# Mutating a helical minibinder against a Streptomyces carrier domain

The target is a carrier domain-containing protein from Streptomyces, and the sequence used here may be just one domain of it. The binding site is a mostly helical patch that mixes hydrophobic, polar and charged side chains.

Target sequence: MEYLGATVEELRELPPHEFRKAVEALVAQEFRTALYMTEDEELPLDVGFFDLGLTSLRLSDIKQVLETRLQQEIDIAVLFRRPTVGQLIDYLSGE

Starting binder, 65 residues: SLTEVVRRIKDAAMRIVKTAEALAAASGDPERYEPIPDRLIEIDFHVAVLYDQLREEEARRRARQ

This is the structural model for those sequences.
């Protein structure tokens, strides 16, 4: 099953390793879309959101999509204290 | 302009937080104000989002003229 099309109920039934993989895929998809990246481009996991070229508006849009897909609120302060894609994946995966 | 209004709202929000921080220092326990910086970050972020939205709307309006 492709993680990008899964419901939150389907994601919650995954073993922890598979859930992390689903979160990785979902987050990467949203950031690649917002950054106009192709699938051939490597998404930096250790670069700050604004250093990647995102505006606050685009980051707000990504936040809203991820909250809806995962039915999980994301604290804005977390985005600033842990401001990389890798850190966001860790946060959303429960790590 | 509307862009300047949003900037002034952001400046006012920052002054409110500075006032709260000063009150915390006067109370003698500055560690109780860790949530206050988070609320400042949140306010600042929402104002930045509004600023970005206004800039995009202005750009779209000009593109239609």
């Amino acid at each position: 099953m492709e993680y990008l099309g899964a419901t939150v109920e389907e994601l919650r039934e995954l073993p922890p390793h598979e859930f992390r993989k689903a979160v990785e895929a979902l987050v990467a998809q949203e950031f690649r879309t917002a950054l106009y990246m192709t699938e051939d481009e490597e998404l930096p996991l250790d670069v700050g959101f604004f250093d990647l070229g995102l505006t606050s508006l685009r980051l707000s849009d990504i936040k809203q999509v991820l909250e809806t897909r995962l039915q999980q609120e994301i604290d804005i302060a977390v985005l600033f204290r842990r401001p990389t894609v890798g850190q966001l994946i860790d946060y959303l995966s429960g790590e | 302009s509307l862009t300047e209004v949003v900037r002034r709202i952001k400046d006012a929000a920052m002054r409110i937080v500075k006032t709260a921080e000063a009150l915390a220092a006067a109370s003698g326990d500055p560690e109780r104000y860790e949530p206050i910086p988070d609320r400042l970050i949140e306010i600042d972020f929402h104002v930045a989002v509004l600023y970005d939205q206004l800039r995009e709307e202005e750009a779209r309006r000009r593109a239609r003229q």

The binder's second helix lies across the site, with target Leu57 and Arg58 at one end, Ile76 near the middle, and Phe80 and Arg81 at the other end. All structures and outcomes here are computed, and none has been checked by experiment. Each variant is made from, and compared with, the best design so far, which I call the working design.

## Ala13Ser

Ala13, in the binder's first helix, has no consistent contact with the target. With serine there, computed binding goes up sharply, and this variant becomes the working design.

Ser13 makes no lasting contact either. Elsewhere, binder Phe45 loses target Phe80, and binder Glu42 comes near the similarly charged target Asp75. Neither change explains the gain, so the effect may be indirect, perhaps through how the helices settle.

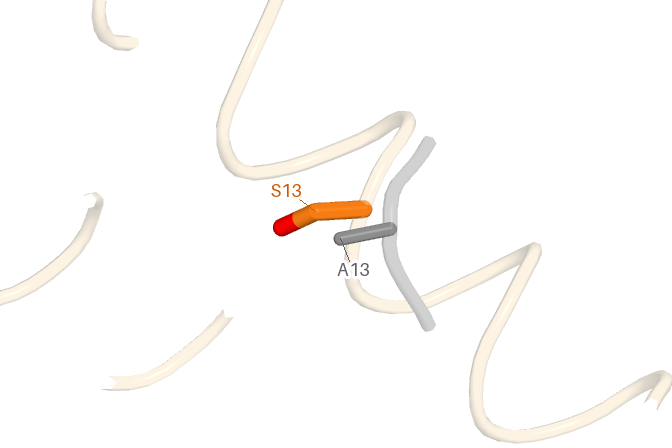
Ala13Ser, with the old binder laid onto the new pose and no target residue near enough to draw; in the close-ups, old side chains are gray, new ones orange and target residues blue. Each close-up shows one of several predicted models, with close polar atoms joined by dashes; some don't hold up in repeat predictions, and the text doesn't count them.

## Val49Ser

Binder Val49 sits in the second helix, against target Ser56 and Leu57. Serine is predicted to be severely damaging, so valine stays.

The variant cannot be placed reliably on the target. A small polar side chain probably cannot supply the hydrophobic cover that valine gives Leu57.

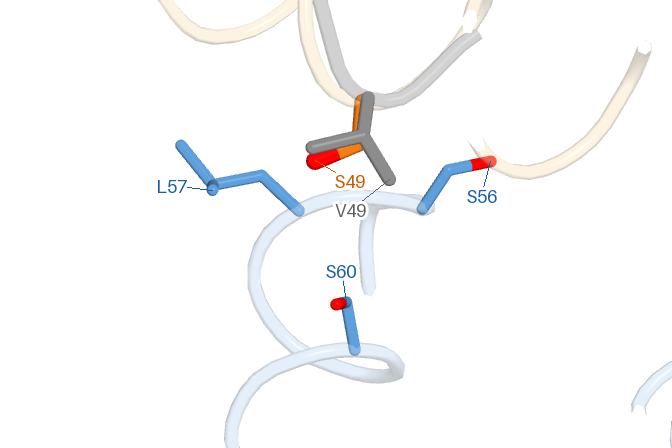
Val49Ser, laid onto the earlier design's pose, with target Ser56, Leu57 and Ser60.

## Phe45Tyr + Asp52Arg

Binder Phe45 rests on target Ser56, Ser60 and Ile76. Further along the helix, Asp52 hydrogen-bonds to the backbone of target Ser56 and Leu57 and also leans on Leu57. This pair is predicted to destabilize the complex badly and is dropped.

No trustworthy binding mode emerges. Arginine cannot accept backbone hydrogen bonds as aspartate does, and tyrosine may push a hydroxyl into a tight space, but either mutation could be responsible.

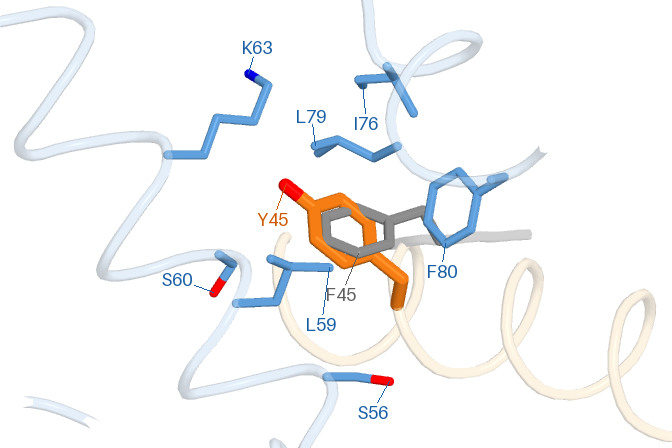
Phe45Tyr, with target Ser56, Leu59, Ser60, Lys63, Ile76, Leu79 and Phe80.

## Glu34Gln + Asp38Pro

Binder Glu34 only grazes target Arg81. Asp38 forms a salt bridge with that arginine, rests on target Ala77 and lies near target Asp75. Computed binding falls steeply for this variant, and the working design is unchanged.

Its position on the target is too uncertain to read contacts from. Proline removes the bridging charge and can distort a helix, making it the likelier cause, though the glutamine also removes a negative charge near Arg81.

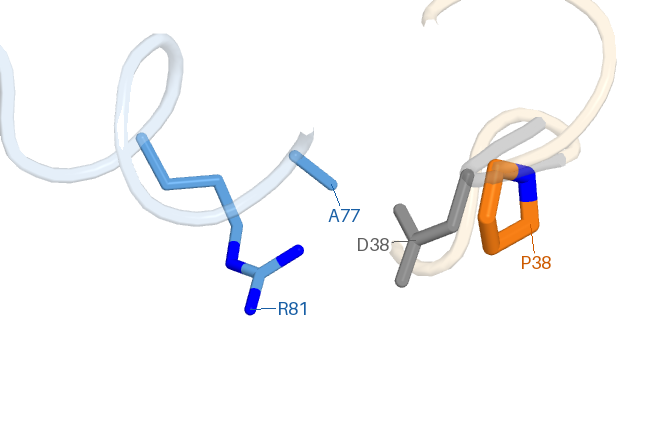
Asp38Pro, with target Ala77 and Arg81.

## Glu42Lys

Binder Glu42 lies against target Ile76, close to the negative charge of target Asp75. The lysine variant is predicted to bind more weakly, so glutamate is retained.

Lys42 still touches Ile76 and ends the like-charge pairing, but it forms no salt bridge with Asp75. The contacts leave the loss unexplained, and they show that removing an apparent repulsion need not help.

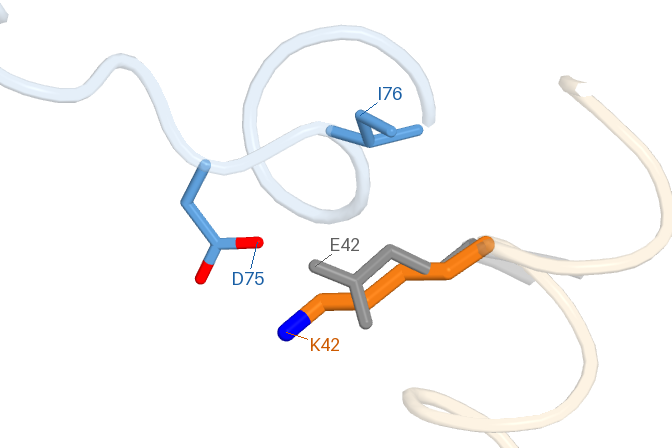
Glu42Lys, with target Asp75 and Ile76.

## Phe45Gln

This variant changes only binder Phe45, the ring lying over target Ser56, Ser60 and Ile76. Computed binding drops a long way, and the mutation is discarded.

There is no dependable model of the complex. A flexible, polar glutamine is presumably a poor substitute for a broad ring beside Ile76.

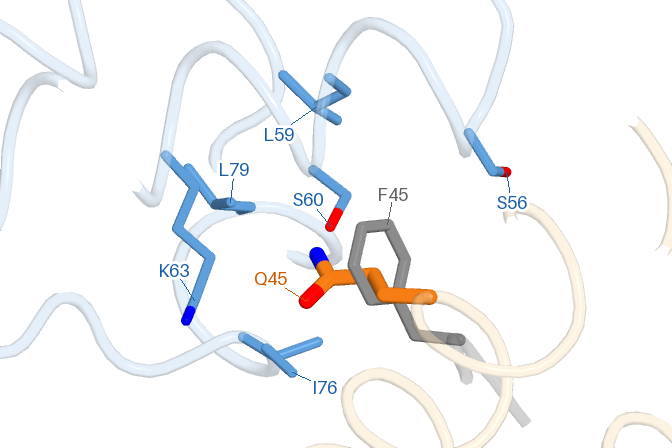
Phe45Gln, laid onto the earlier design's pose, with target Ser56, Leu59, Ser60, Lys63, Ile76 and Leu79.

## Pro37Val + Phe45Trp

Binder Pro37, early in the second helix, has no regular target contact, while Phe45 covers target Ser56, Ser60 and Ile76. Together the mutations are predicted to stabilize the complex, and both enter the working design.

Trp45 keeps Ser60 and Ile76, gives up Ser56, and reaches target Leu59, Lys63 and Leu79. Val37 brushes target Arg81, and binder Val17 now meets target Phe80. The larger ring plausibly fills a hydrophobic hollow more completely, but replacing proline may also steady the helix, so neither mutation can take the credit alone.

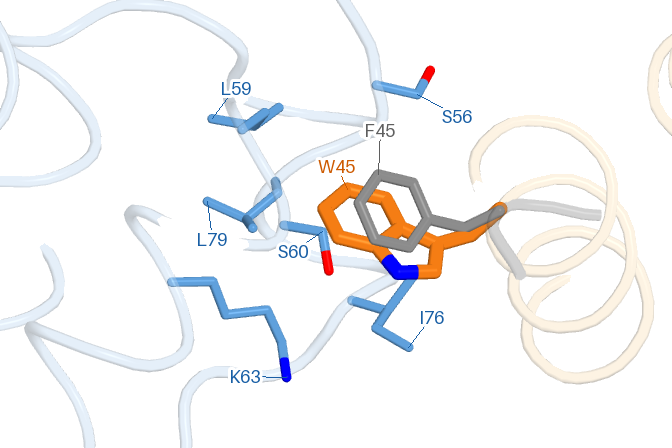
Phe45Trp, with target Ser56, Leu59, Ser60, Lys63, Ile76 and Leu79.

## Val37Arg

The newly placed binder Val37 has only slight contact with target Arg81. Arginine here is predicted to be very damaging, and valine remains.

Arg37 brings its positive charge close to that of Arg81. Binder Val17 also loses target Phe80, and Trp45 loses target Lys63. Repulsion between the arginines may be shifting the binder.

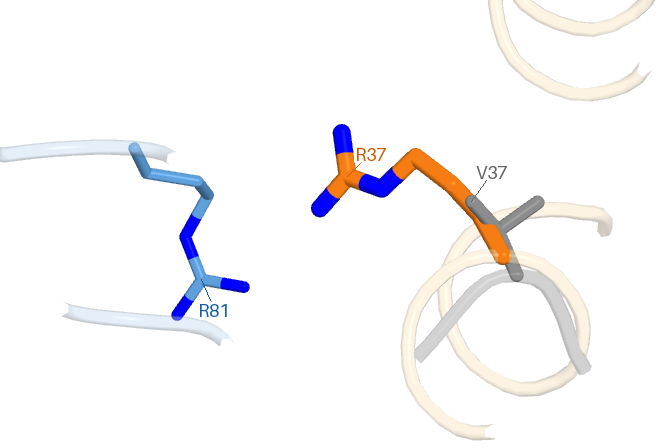
Val37Arg, with target Arg81.

## Glu56Gln

Binder Glu56 lies on target Leu57 and makes a salt bridge with target Arg58. With glutamine, the binder is predicted to bind much more weakly, so the change is not kept.

Gln56 has no salt bridge and hardly reaches Leu57. Because the two side chains are nearly the same size, the charge is probably what secures this end of the helix.

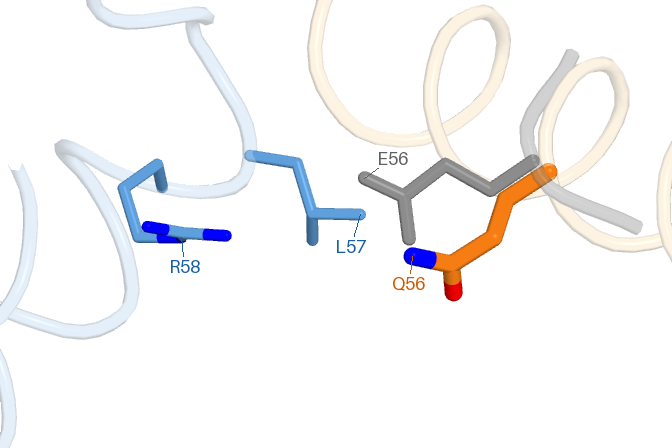
Glu56Gln, with target Leu57 and Arg58.

## Met14Leu

Met14 reaches from the binder's first helix to target Phe80. Leucine is predicted to be tolerated, with no clear gain, so the working design keeps methionine.

Leu14 meets the same ring, suggesting that either hydrophobic side chain can do the job.

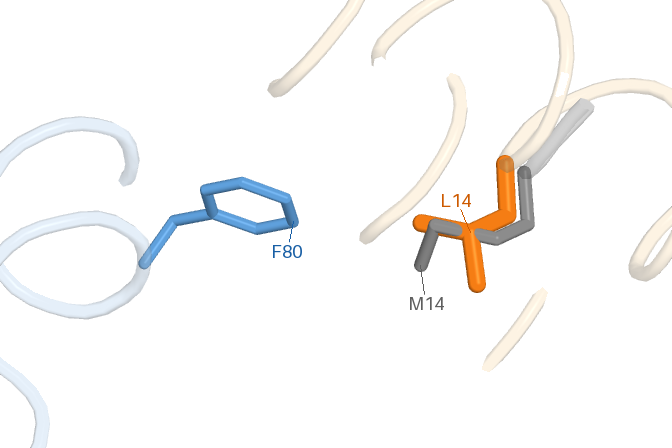
Met14Leu, with target Phe80.

## Asp44His

Binder Asp44, in the second helix, just skims target Phe80. Histidine is predicted to be advantageous and is carried forward.

His44 touches Phe80 just as lightly, so the contacts offer no clear explanation. A mostly neutral ring may be a better neighbor for phenylalanine than a carboxylate is.

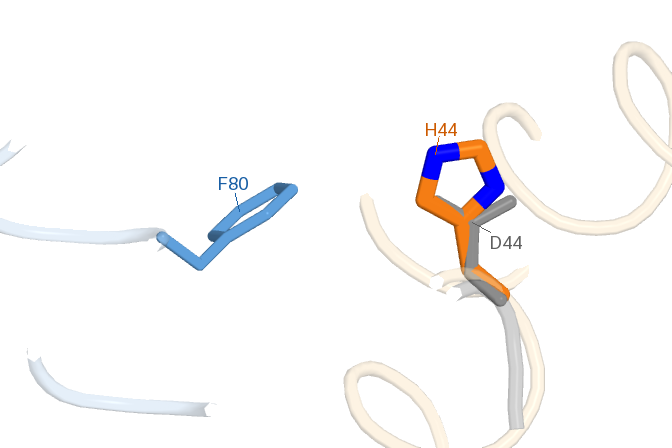
Asp44His, with target Phe80.

## Gln53Glu

Binder Gln53 rests against target Leu57. Computed binding is essentially unchanged with glutamate, and glutamine stays.

Glu53 keeps that contact and gains no salt bridge. The shape the two residues share seems to matter more here than charge.

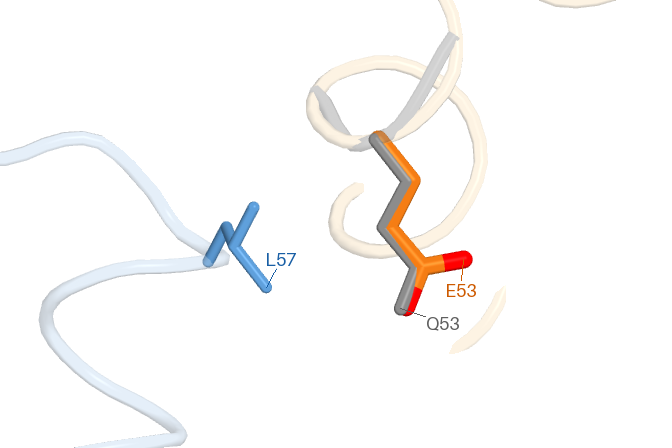
Gln53Glu, with target Leu57.

## Glu21Met + His46Gln

Glu21, in the binder's first helix, lightly touches target Phe80, and His46, in the second, lightly touches target Ile76. Computed binding goes down, and neither mutation is adopted.

Met21 grazes Phe80 and target Arg81, while Gln46 has no persistent contact. Binder Ile41 gains Arg81. Trp45 trades target Ser60, Lys63 and Leu79 for target Phe50 and Ser56. That reseating of the tryptophan may be the cost, though it cannot be traced to one mutation.

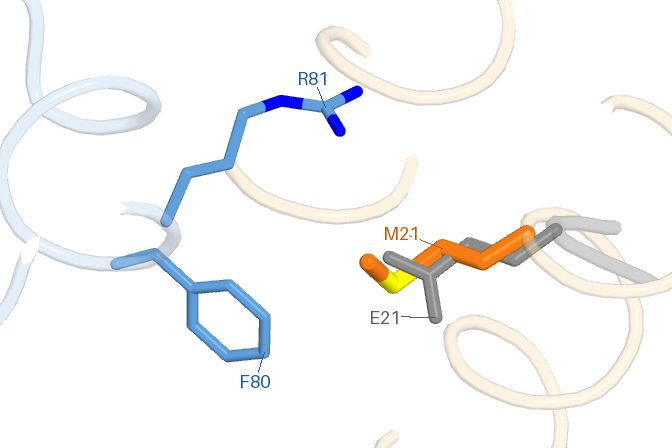
Glu21Met, with target Phe80 and Arg81.

## Asp52Glu

Binder Asp52 now sits against target Thr55 and Leu57, still hydrogen-bonded to the backbone of Ser56 and Leu57. Lengthening it to glutamate is predicted to destabilize the complex strongly, so aspartate stays.

Glu52 keeps those interactions and adds packing against Ser56. Binder Trp45, however, loses target Lys63, picks up Ser56, and swaps its packing on target Ser60 for a hydrogen bond. Binder Ile41 also gains target Arg81. The likely lesson is spacing: reaching the same backbone with a longer side chain may displace the helix.

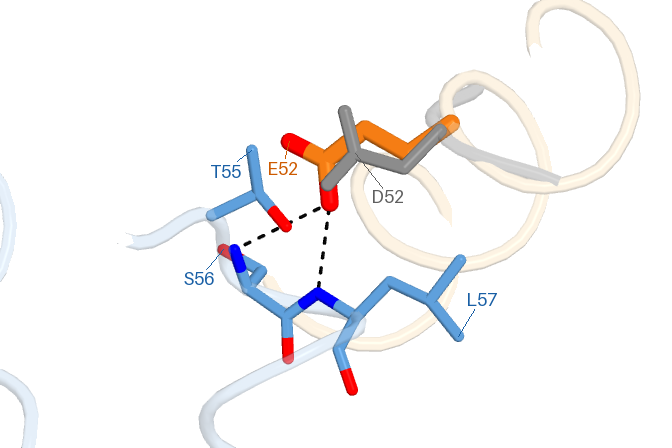
Asp52Glu, with target Thr55, Ser56 and Leu57.

## Asp38Gln + His46Ile

Binder Asp38 touches target Ala77 and pairs with target Arg81, while His46 sits at the fringe of target Ile76. This variant is predicted to bind more weakly and is set aside.

Gln38 loses the salt bridge and only skims target Asp75 and Ala77, and Ile46 finds no steady partner. Arg81 now pairs with binder Glu21 and meets Ile41, and binder His44 settles on target Phe80. Those gains apparently do not make up for the lost bridge and for Trp45 leaving target Lys63 and Leu79. Either mutation may contribute.

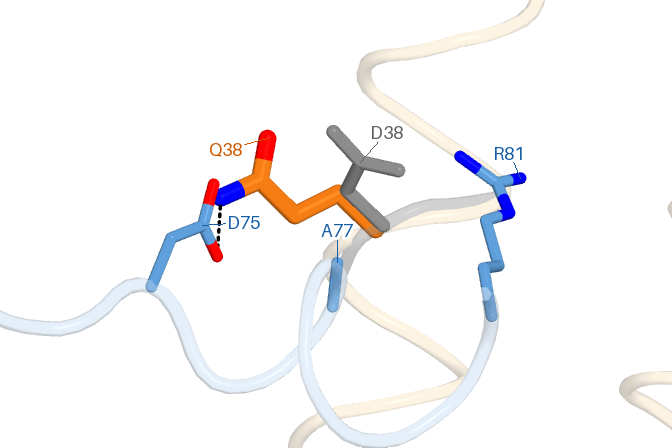
Asp38Gln, with target Asp75, Ala77 and Arg81.

## Glu21Leu + Glu34Tyr

Binder Glu21 and Glu34 make only glancing contacts, with target Phe80 and Arg81 respectively. Replacing both is predicted to be highly damaging, and the working design stands.

Leu21 and Tyr34 both press against Arg81, and binder His44 closes in on Phe80. Meanwhile, binder Glu42 loses target Ile76 and Trp45 loses target Leu79. Arg81 may prefer acidic neighbors to bulky neutral ones, although the two mutations' effects cannot be separated.

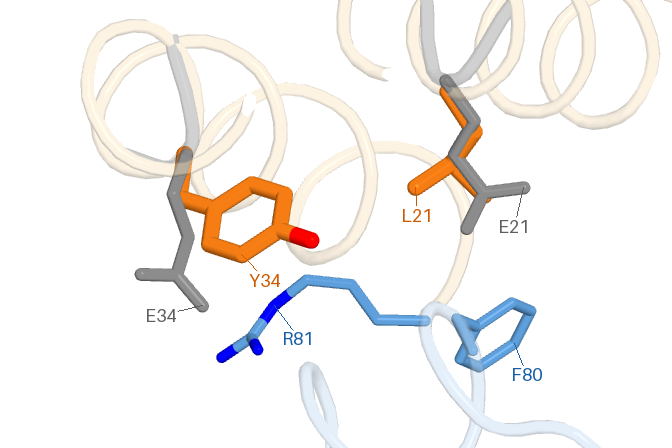
Glu21Leu + Glu34Tyr, with the old binder laid onto the new pose, beside target Phe80 and Arg81.

## The final design and what the target wants

The best design overall carries Ala13Ser + Pro37Val + Asp44His + Phe45Trp. It is predicted to bind far more tightly than the starting binder, and its interface is modelled with confidence.

Final sequence: SLTEVVRRIKDASMRIVKTAEALAAASGDPERYEPIVDRLIEIHWHVAVLYDQLREEEARRRARQ

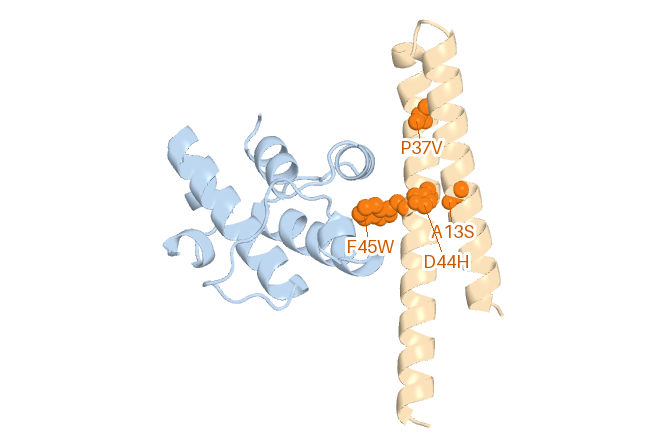
The whole final complex, with the target pale blue, the binder pale orange and the side chains that differ from the start as orange spheres.

The predictions favor a hydrophobic center with acidic anchors on either side. At the center, they favor a large aromatic at binder position 45, with tryptophan spanning target Leu59, Ser60, Lys63, Ile76 and Leu79. Binder Val49 covers target Leu57, while Met14 (or leucine), Val17 and Ile41 surround target Phe80.

The favored anchors on the binder are a short Asp52 at the backbone of target Ser56 and Leu57, Glu56 paired with target Arg58 and, less certainly, Asp38 paired with target Arg81. Binder position 53 accepts glutamine or glutamate. Ser13 and His44 are also favored, for reasons their contacts do not reveal.

The predictions argue against glutamine at binder position 45, serine at 49, a longer side chain at 52, loss of charge at 56, and positive charge at 37 or 42. They also advise caution with extra bulk around target Arg81, since the variants that added contacts there while loosening Trp45 all had lower computed binding.